Researcher: The target is a DUF2007 domain-containing protein from Bacteroidota.

Target sequence: MENENWVKVFSSNQEYLVEITKSILQDEDIDAVIINKKDSAYLFGECELYVEKENALVALNLISKIESE

Starting nanobody: QVQLVESGGGLVQAGGSLRLACIASGRTSSIIVMAWFRQAPGKEREFVAAILSKSGKTYYGESVKGRFTISRDNAKNTVYLQMNRLKPEDTAVYFCAAGVLSDDSDSDSGFFQFWGQGTQVTVSS

This is the structural model for those sequences.
């Protein structure tokens, strides 16, 4: 059961990238939620992807293999 | 290495249909997502559609939702874009792109690491 903080693991101003990344994590059985902050006070806000704290290291590792880093 | 080759572009009347294909070769087992993008002259490149290799889940850009369908064959080496009810605004070069999950540390080229050369779609009114 979820008792822990959620941790941001990815963000982009291109919403489709966040949706795709969420689905890649879900394919690996990692629950993820999206918080869209682009509609806050400014146009340069980003769409953000969060996972449960216990999944953060696995999620960040998987995401690093997708991004150019 | 992954190589992507697009085909199926051409000239079509407004209201018509085209089907694009993207054939992947090389280390295709590492592909986790394939996508279509398009770019019209003087405009930024626009996301069109994507399909995940494992789940087959699909995503569409707002301007094409309900008109375009992305799909793949059983071999997962070919992805299709069925384009229906085409409009002059769909005129663009369409690019196939692939994202891979690298077991090696040689991937450093963005979210989508591999791109085709593009195929022209022209929709006349």

Modeller: All structures and binding effects here are computed, not measured.

Researcher: Numbering each chain sequentially, what do the nanobody substitutions Leu52 to Val, Lys57 to Ser and Asp108 to His do?

Modeller: They are predicted to boost binding, so this mutant becomes the baseline. In CDR3, His108 rests against target Ser68 and makes a backbone hydrogen bond, where Asp had no lasting contact. In CDR2, Val52 touches target Ser23 and Ile24 more lightly than Leu did, while Ser57 skims Ser23 as Lys did. Binder Val33 and Ala50 now meet target Ile20, so the smaller residue 52 may allow closer seating.

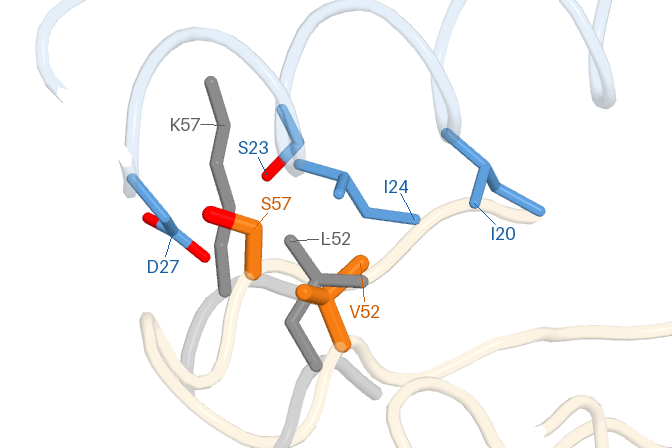
Leu52 to Val and Lys57 to Ser near target Ile20, Ser23, Ile24 and Asp27, with old side chains gray, new ones orange and target residues blue. Here and below, any dashes link polar atoms that lie close in one sampled model; the text goes by what most predictions agree on, which may be fewer bonds.

Researcher: What about Lys54 to Val, Ser55 to Tyr, Ser102 to Tyr and Ser109 to Tyr?

Modeller: Predicted binding is reduced. Val54 loses the lysine's salt bridge to target Glu28 and hydrogen bond to Asp27, and Tyr55 gives up bonds to target Ser23 and Asp27. Tyr102 and Tyr109 keep their backbone bonds, so the CDR2 losses are the likelier cause.

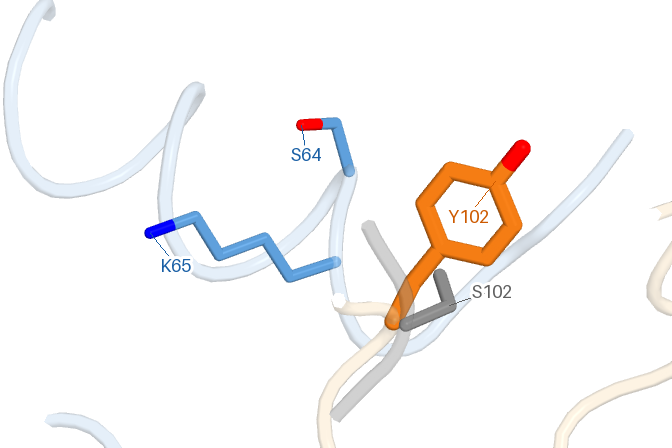
Ser102 to Tyr beside target Ser64 and Lys65.

Researcher: And Val52 to Gly, Ser55 to Pro and Phe112 to Ser?

Modeller: These are predicted to be very harmful, and the complex cannot be modelled reliably. Proline lacks the backbone NH that could bond to target Asp27, and the other changes strip hydrophobic side chains near target Ile20, but these explanations are guesses.

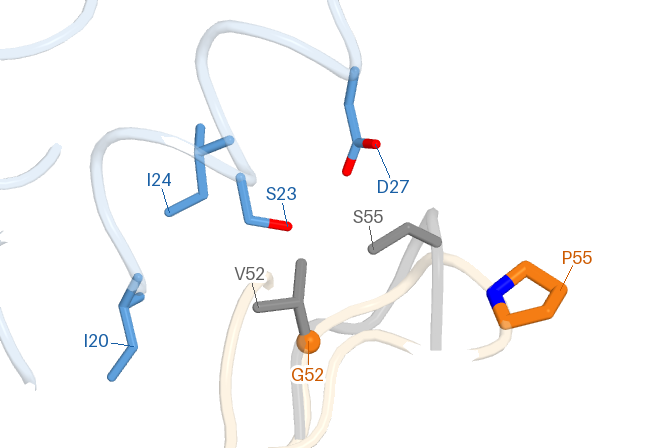
Val52 to Gly and Ser55 to Pro, overlaid on the baseline pose near target Ile20, Ser23, Ile24 and Asp27.

Researcher: How do Val52 to Lys, Val100 to Phe and Phe111 to Ile fare?

Modeller: Predicted binding falls sharply, with no trustworthy binding mode. Phe111 lay against target Leu17, Ile20 and Ile66. Losing its ring while enlarging both valines may spoil the fit.

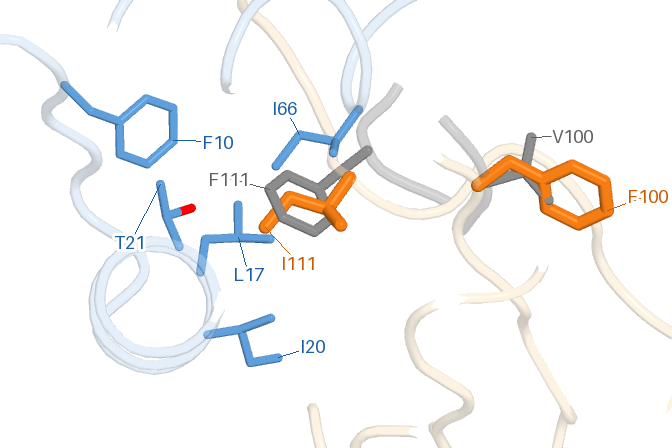
Phe111 to Ile and Val100 to Phe near target Phe10, Leu17, Ile20 and Ile66.

Researcher: What happens with Ser55 to Gly, Ser109 to Thr and Phe111 to Leu?

Modeller: The mutant is predicted to diminish binding. Gly55 loses the hydrogen bond to target Ser23, though binder Tyr59 gains one there. Thr109 and Leu111 keep their predecessors' partners, so the contacts offer little explanation.

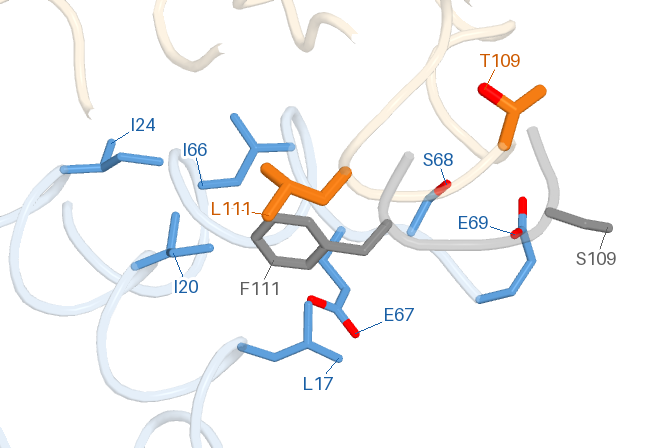
Phe111 to Leu and Ser109 to Thr near target Leu17, Ile20, Ile66 and Ser68.

Researcher: And Ser55 to Gly with Ser102 to Gln and Phe111 to Tyr?

Modeller: Predicted binding is improved, and this becomes the baseline. Tyr111 keeps the hydrophobic contacts, adds target Phe10 and hydrogen-bonds to Thr21, so a ring with a polar tip seems to suit this patch. Gln102 keeps the backbone pairing with target Lys65, trading serine's extra hydrogen bond for side-chain packing. Gly55 also appeared in the previous mutant, which points toward the CDR3 changes without separating them.

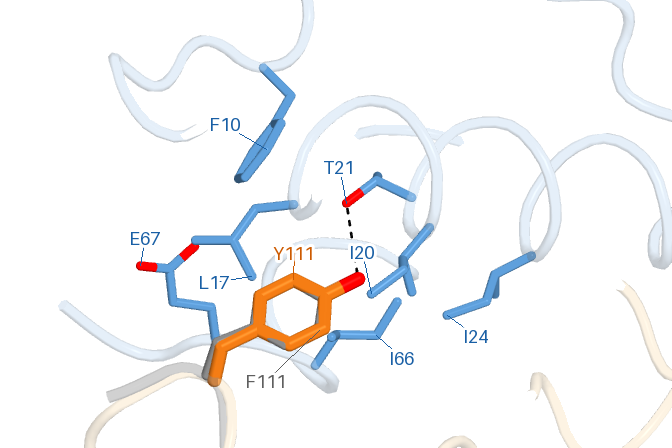
Phe111 to Tyr among target Phe10, Leu17, Ile20, Thr21 and Ile66.

Researcher: What do Lys54 to Asn, Gln102 to Asp and Tyr111 to Met do?

Modeller: They are predicted to diminish binding greatly. Asn54 loses the salt bridge to target Glu28, and Asp102 the backbone pairing with target Lys65. Met111 still meets target Leu17 and Ile20, but not Phe10, Thr21 or Ile66.

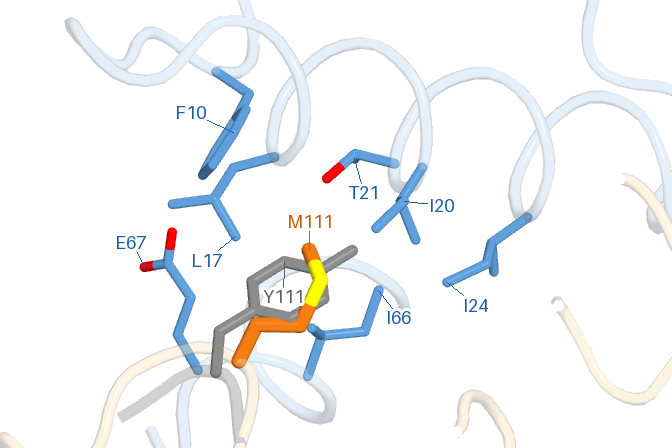
Tyr111 to Met near target Phe10, Leu17, Ile20, Thr21 and Ile66.

Researcher: How about Ile32 to Phe, His108 to Ser and Tyr111 to His?

Modeller: Predicted binding is much reduced. Phe32 in CDR1 keeps target Ile24 and Ile66, but Ser108 loses the backbone bond to target Ser68. His111 bonds to target Thr21 and reaches Glu67 while leaving Ile20, suggesting that the hydrogen bond needs hydrophobic coverage alongside it.

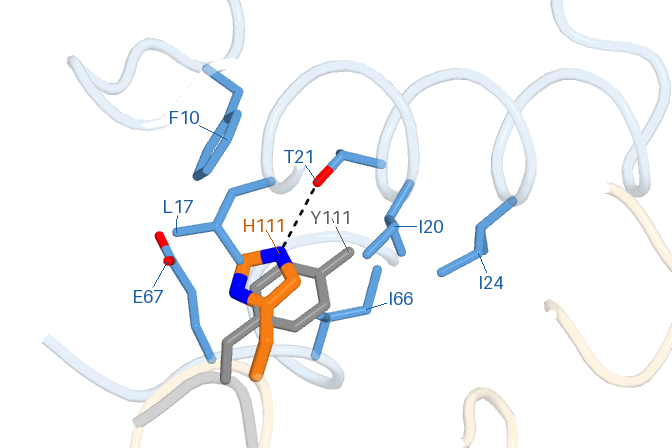
Tyr111 to His near target Phe10, Leu17, Ile20, Thr21 and Glu67.

Researcher: And Val52 to Trp, Tyr59 to Met and Val100 to Trp?

Modeller: This set is predicted to be severely harmful, leaving the docking uncertain. Tyr59 lay along target Glu19, Ile20 and Ser23, making hydrogen bonds through a hydroxyl that Met lacks. The tryptophans may also crowd the interface.

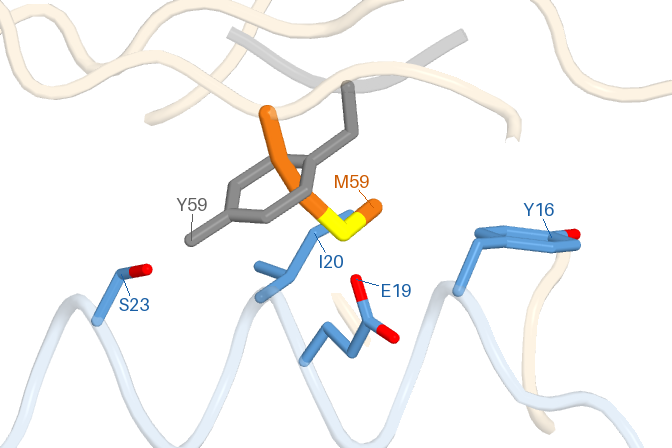
Tyr59 to Met near target Tyr16, Glu19, Ile20 and Ser23.

Researcher: What comes of Ile32 to Met, Val33 to Ile and Leu101 to Asp?

Modeller: Predicted binding drops steeply, and no dependable complex emerges. The original residues touched target Ile24, Ile66, Ile20 and Lys65. Aspartate might seem a partner for that lysine, but leucine probably uses the hydrocarbon part of its side chain.

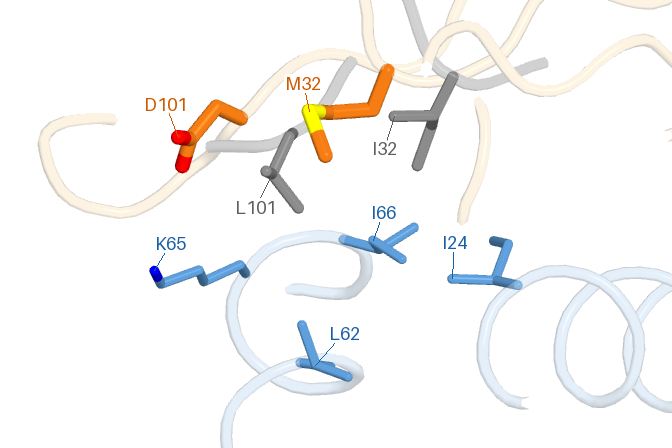
Ile32 to Met and Leu101 to Asp near target Ile24, Leu62, Lys65 and Ile66.

Researcher: What about Gly99 to Ala, Ser105 to Pro, Asp106 to Ser and Ser109 to Lys?

Modeller: These are predicted to be helpful and are carried into the baseline. The contacts say little about why. Ala99 stays clear of the target, Pro105 and Ser106 newly graze the Ser64 to Ser68 stretch, and Lys109 touches target Glu69 more lightly than Ser did. Binder Ser57 gains a hydrogen bond to target Ser23. Ala and Pro may stiffen CDR3, and a less negative loop may suit the target's acidic tail.

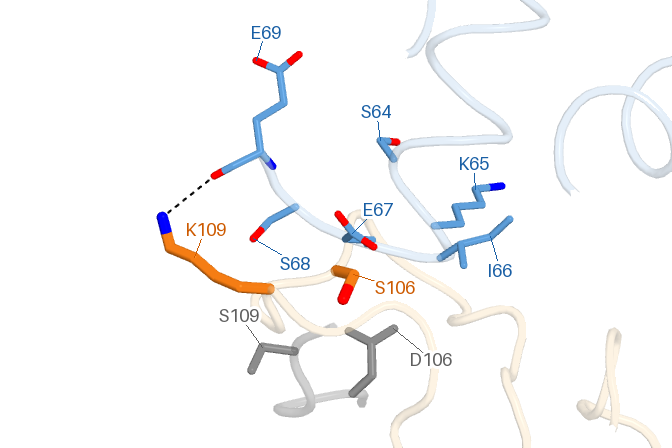
Ser109 to Lys and Asp106 to Ser near target Ser64 through Glu69, with the old binder overlaid on the new pose.

Researcher: And Tyr59 to Leu, Leu101 to Tyr and Tyr111 to Asn?

Modeller: The mutant is predicted to be very harmful, and its placement is unreliable. It removes both tyrosines touching target Ile20, probably a costly loss, and enlarges the residue against target Leu62 and Lys65.

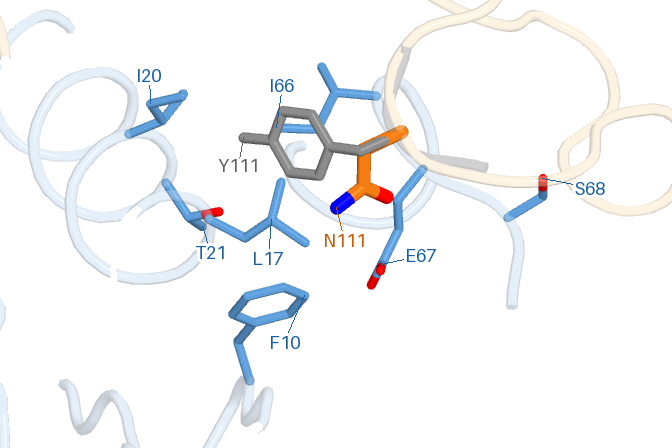
Tyr111 to Asn near target Phe10, Leu17, Ile20, Thr21 and Ile66.

Researcher: How do Val52 to Thr, Lys54 to Trp and Asp103 to Asn fare?

Modeller: Predicted binding is greatly reduced. Thr52 gains a hydrogen bond to target Asp27, but Trp54 only leans on Asp27 and Glu28, without the lysine's polar bonds. Asn103 loses a faint contact with target Lys65. Binder Ser57 and Tyr59 also stop bonding to target Ser23, suggesting that CDR2 shifts.

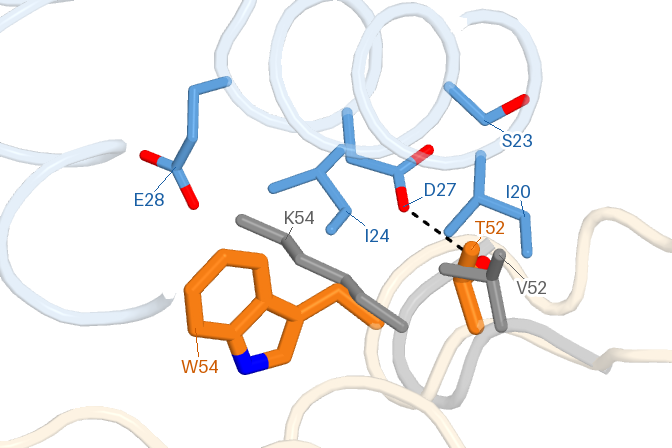
Lys54 to Trp and Val52 to Thr near target Ser23, Asp27 and Glu28.

Researcher: What do Ser107 to His, His108 to Thr and Phe112 to Ile do?

Modeller: They are predicted to diminish binding drastically, with no convincing arrangement. His108 bonded to target Ser68 through backbone, and the others made only glancing contacts, so a change in loop shape is possible but unproven.

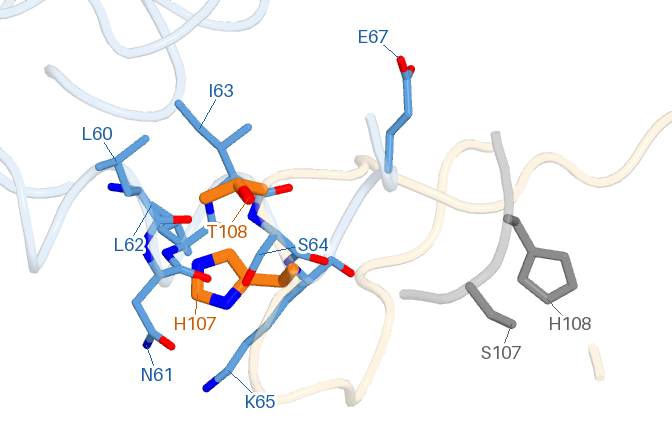
His108 to Thr and Ser107 to His, overlaid on the baseline pose near target Ser64, Lys65 and Glu67.

Researcher: And Val52 to Lys, Gly55 to Gln and Leu101 to Asn?

Modeller: The combination is predicted to be harmful. Lys52 gains a salt bridge to target Asp27 and hydrogen bonds to Ser23. However, Gln55 loses the backbone bond to Asp27, Asn101 loses target Leu62, and binder Ala50 leaves target Ile20. The new polar bonds apparently do not repay those losses.

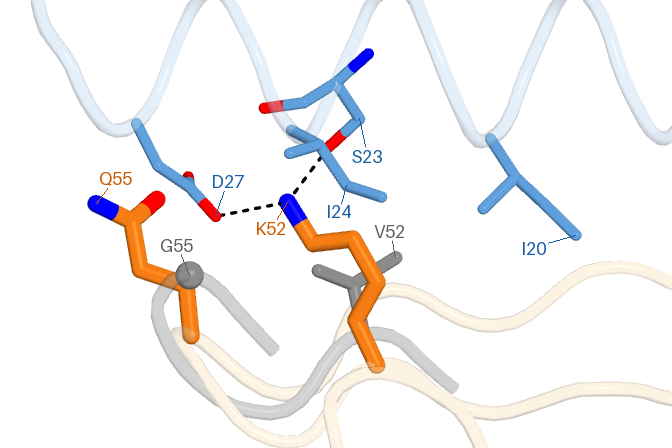
Val52 to Lys and Gly55 to Gln near target Ile20, Ser23 and Asp27.

Researcher: How about Tyr59 to Trp, Tyr111 to Arg and Phe112 to Leu?

Modeller: Predicted binding is far lower, and the orientation is doubtful. Trp59 lacks the hydroxyl used at target Glu19 and Ser23, and Arg111 would bring charge into a largely hydrophobic patch. Either could contribute.

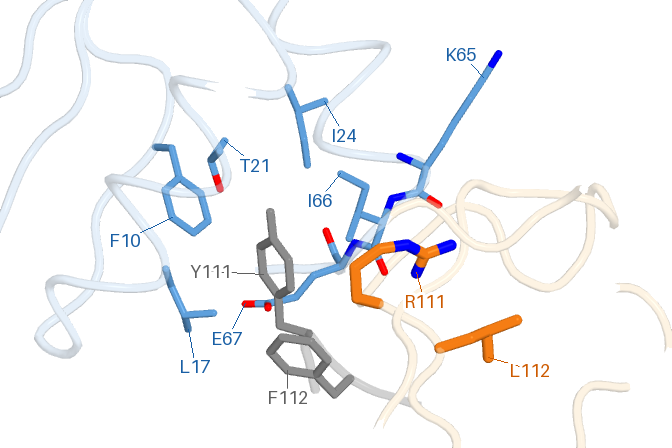
Tyr111 to Arg and Phe112 to Leu, overlaid on the baseline pose near target Phe10, Leu17, Thr21 and Ile66.

Researcher: What happens with Asp104 to Leu, Pro105 to Ala and Tyr111 to Asn?

Modeller: These are predicted to be strongly harmful, yielding no credible complex. Asp104 and Pro105 had little or no target contact, making the loss of Tyr111's ring the leading suspect.

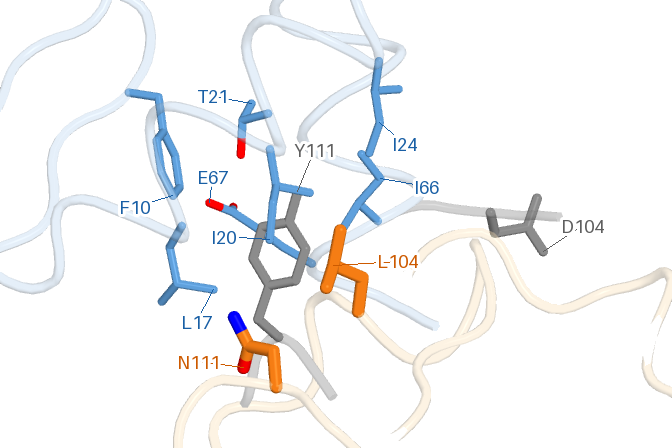
Tyr111 to Asn and Asp104 to Leu, with target Phe10, Leu17, Ile20, Thr21 and Ile66.

Researcher: And Lys54 to Asn, Gly55 to Asp and Ser106 to Arg?

Modeller: Predicted binding is markedly reduced. Asn54 gives up the salt bridge to target Glu28. Asp55 bonds to target Ser23 but sits close to Asp27, where like charges probably repel. Arg106 only brushes target Ser68.

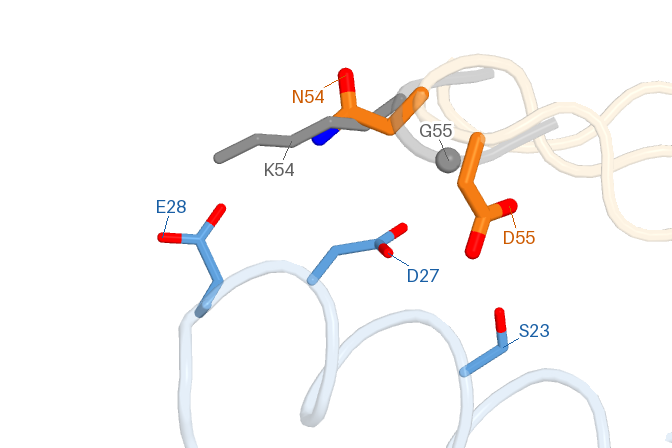
Lys54 to Asn and Gly55 to Asp near target Ser23, Asp27 and Glu28.

Researcher: Which design is best overall?

Modeller: The baseline that gained Ala99, Pro105, Ser106 and Lys109, on top of Val52, Gly55, Ser57, Gln102, His108 and Tyr111. Its interface is confidently modelled, and its predicted binding is far better than the starting nanobody's.

Final sequence: QVQLVESGGGLVQAGGSLRLACIASGRTSSIIVMAWFRQAPGKEREFVAAIVSKGGSTYYGESVKGRFTISRDNAKNTVYLQMNRLKPEDTAVYFCAAAVLQDDPSSHKGYFQFWGQGTQVTVSS

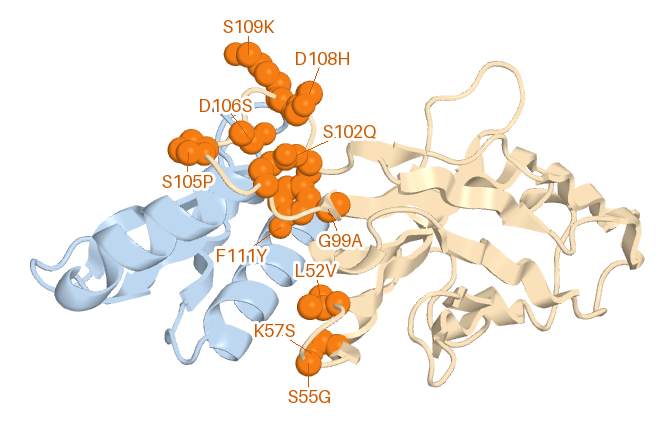
The final complex, with the target pale blue, the binder pale orange and side chains differing from the start as orange spheres.

Researcher: What does this target want from a binder?

Modeller: The predictions favor hydrophobic coverage edged with polar bonds, though no substitution is tested alone. Binder Tyr111 and Tyr59 supply both, covering target Ile20 while bonding to Thr21, Glu19 and Ser23. Framework Phe37 and Phe47 meet target Tyr16, and aliphatic Ile32, Val33 and Leu101 cover target Ile66, Ile20 and Leu62.

In CDR2, they favor Lys54 facing target Asp27 and Glu28, with compact residues at 52, 55 and 57. In CDR3, they favor a less acidic loop that keeps Gln102, His108 and Gln113 hydrogen-bonded to target Lys65, Ser68 and Ile66. They argue against replacing Tyr59, Tyr111 or Lys54, adding bulk at 52 or 100, making 101 polar, or placing negative charge beside target Asp27.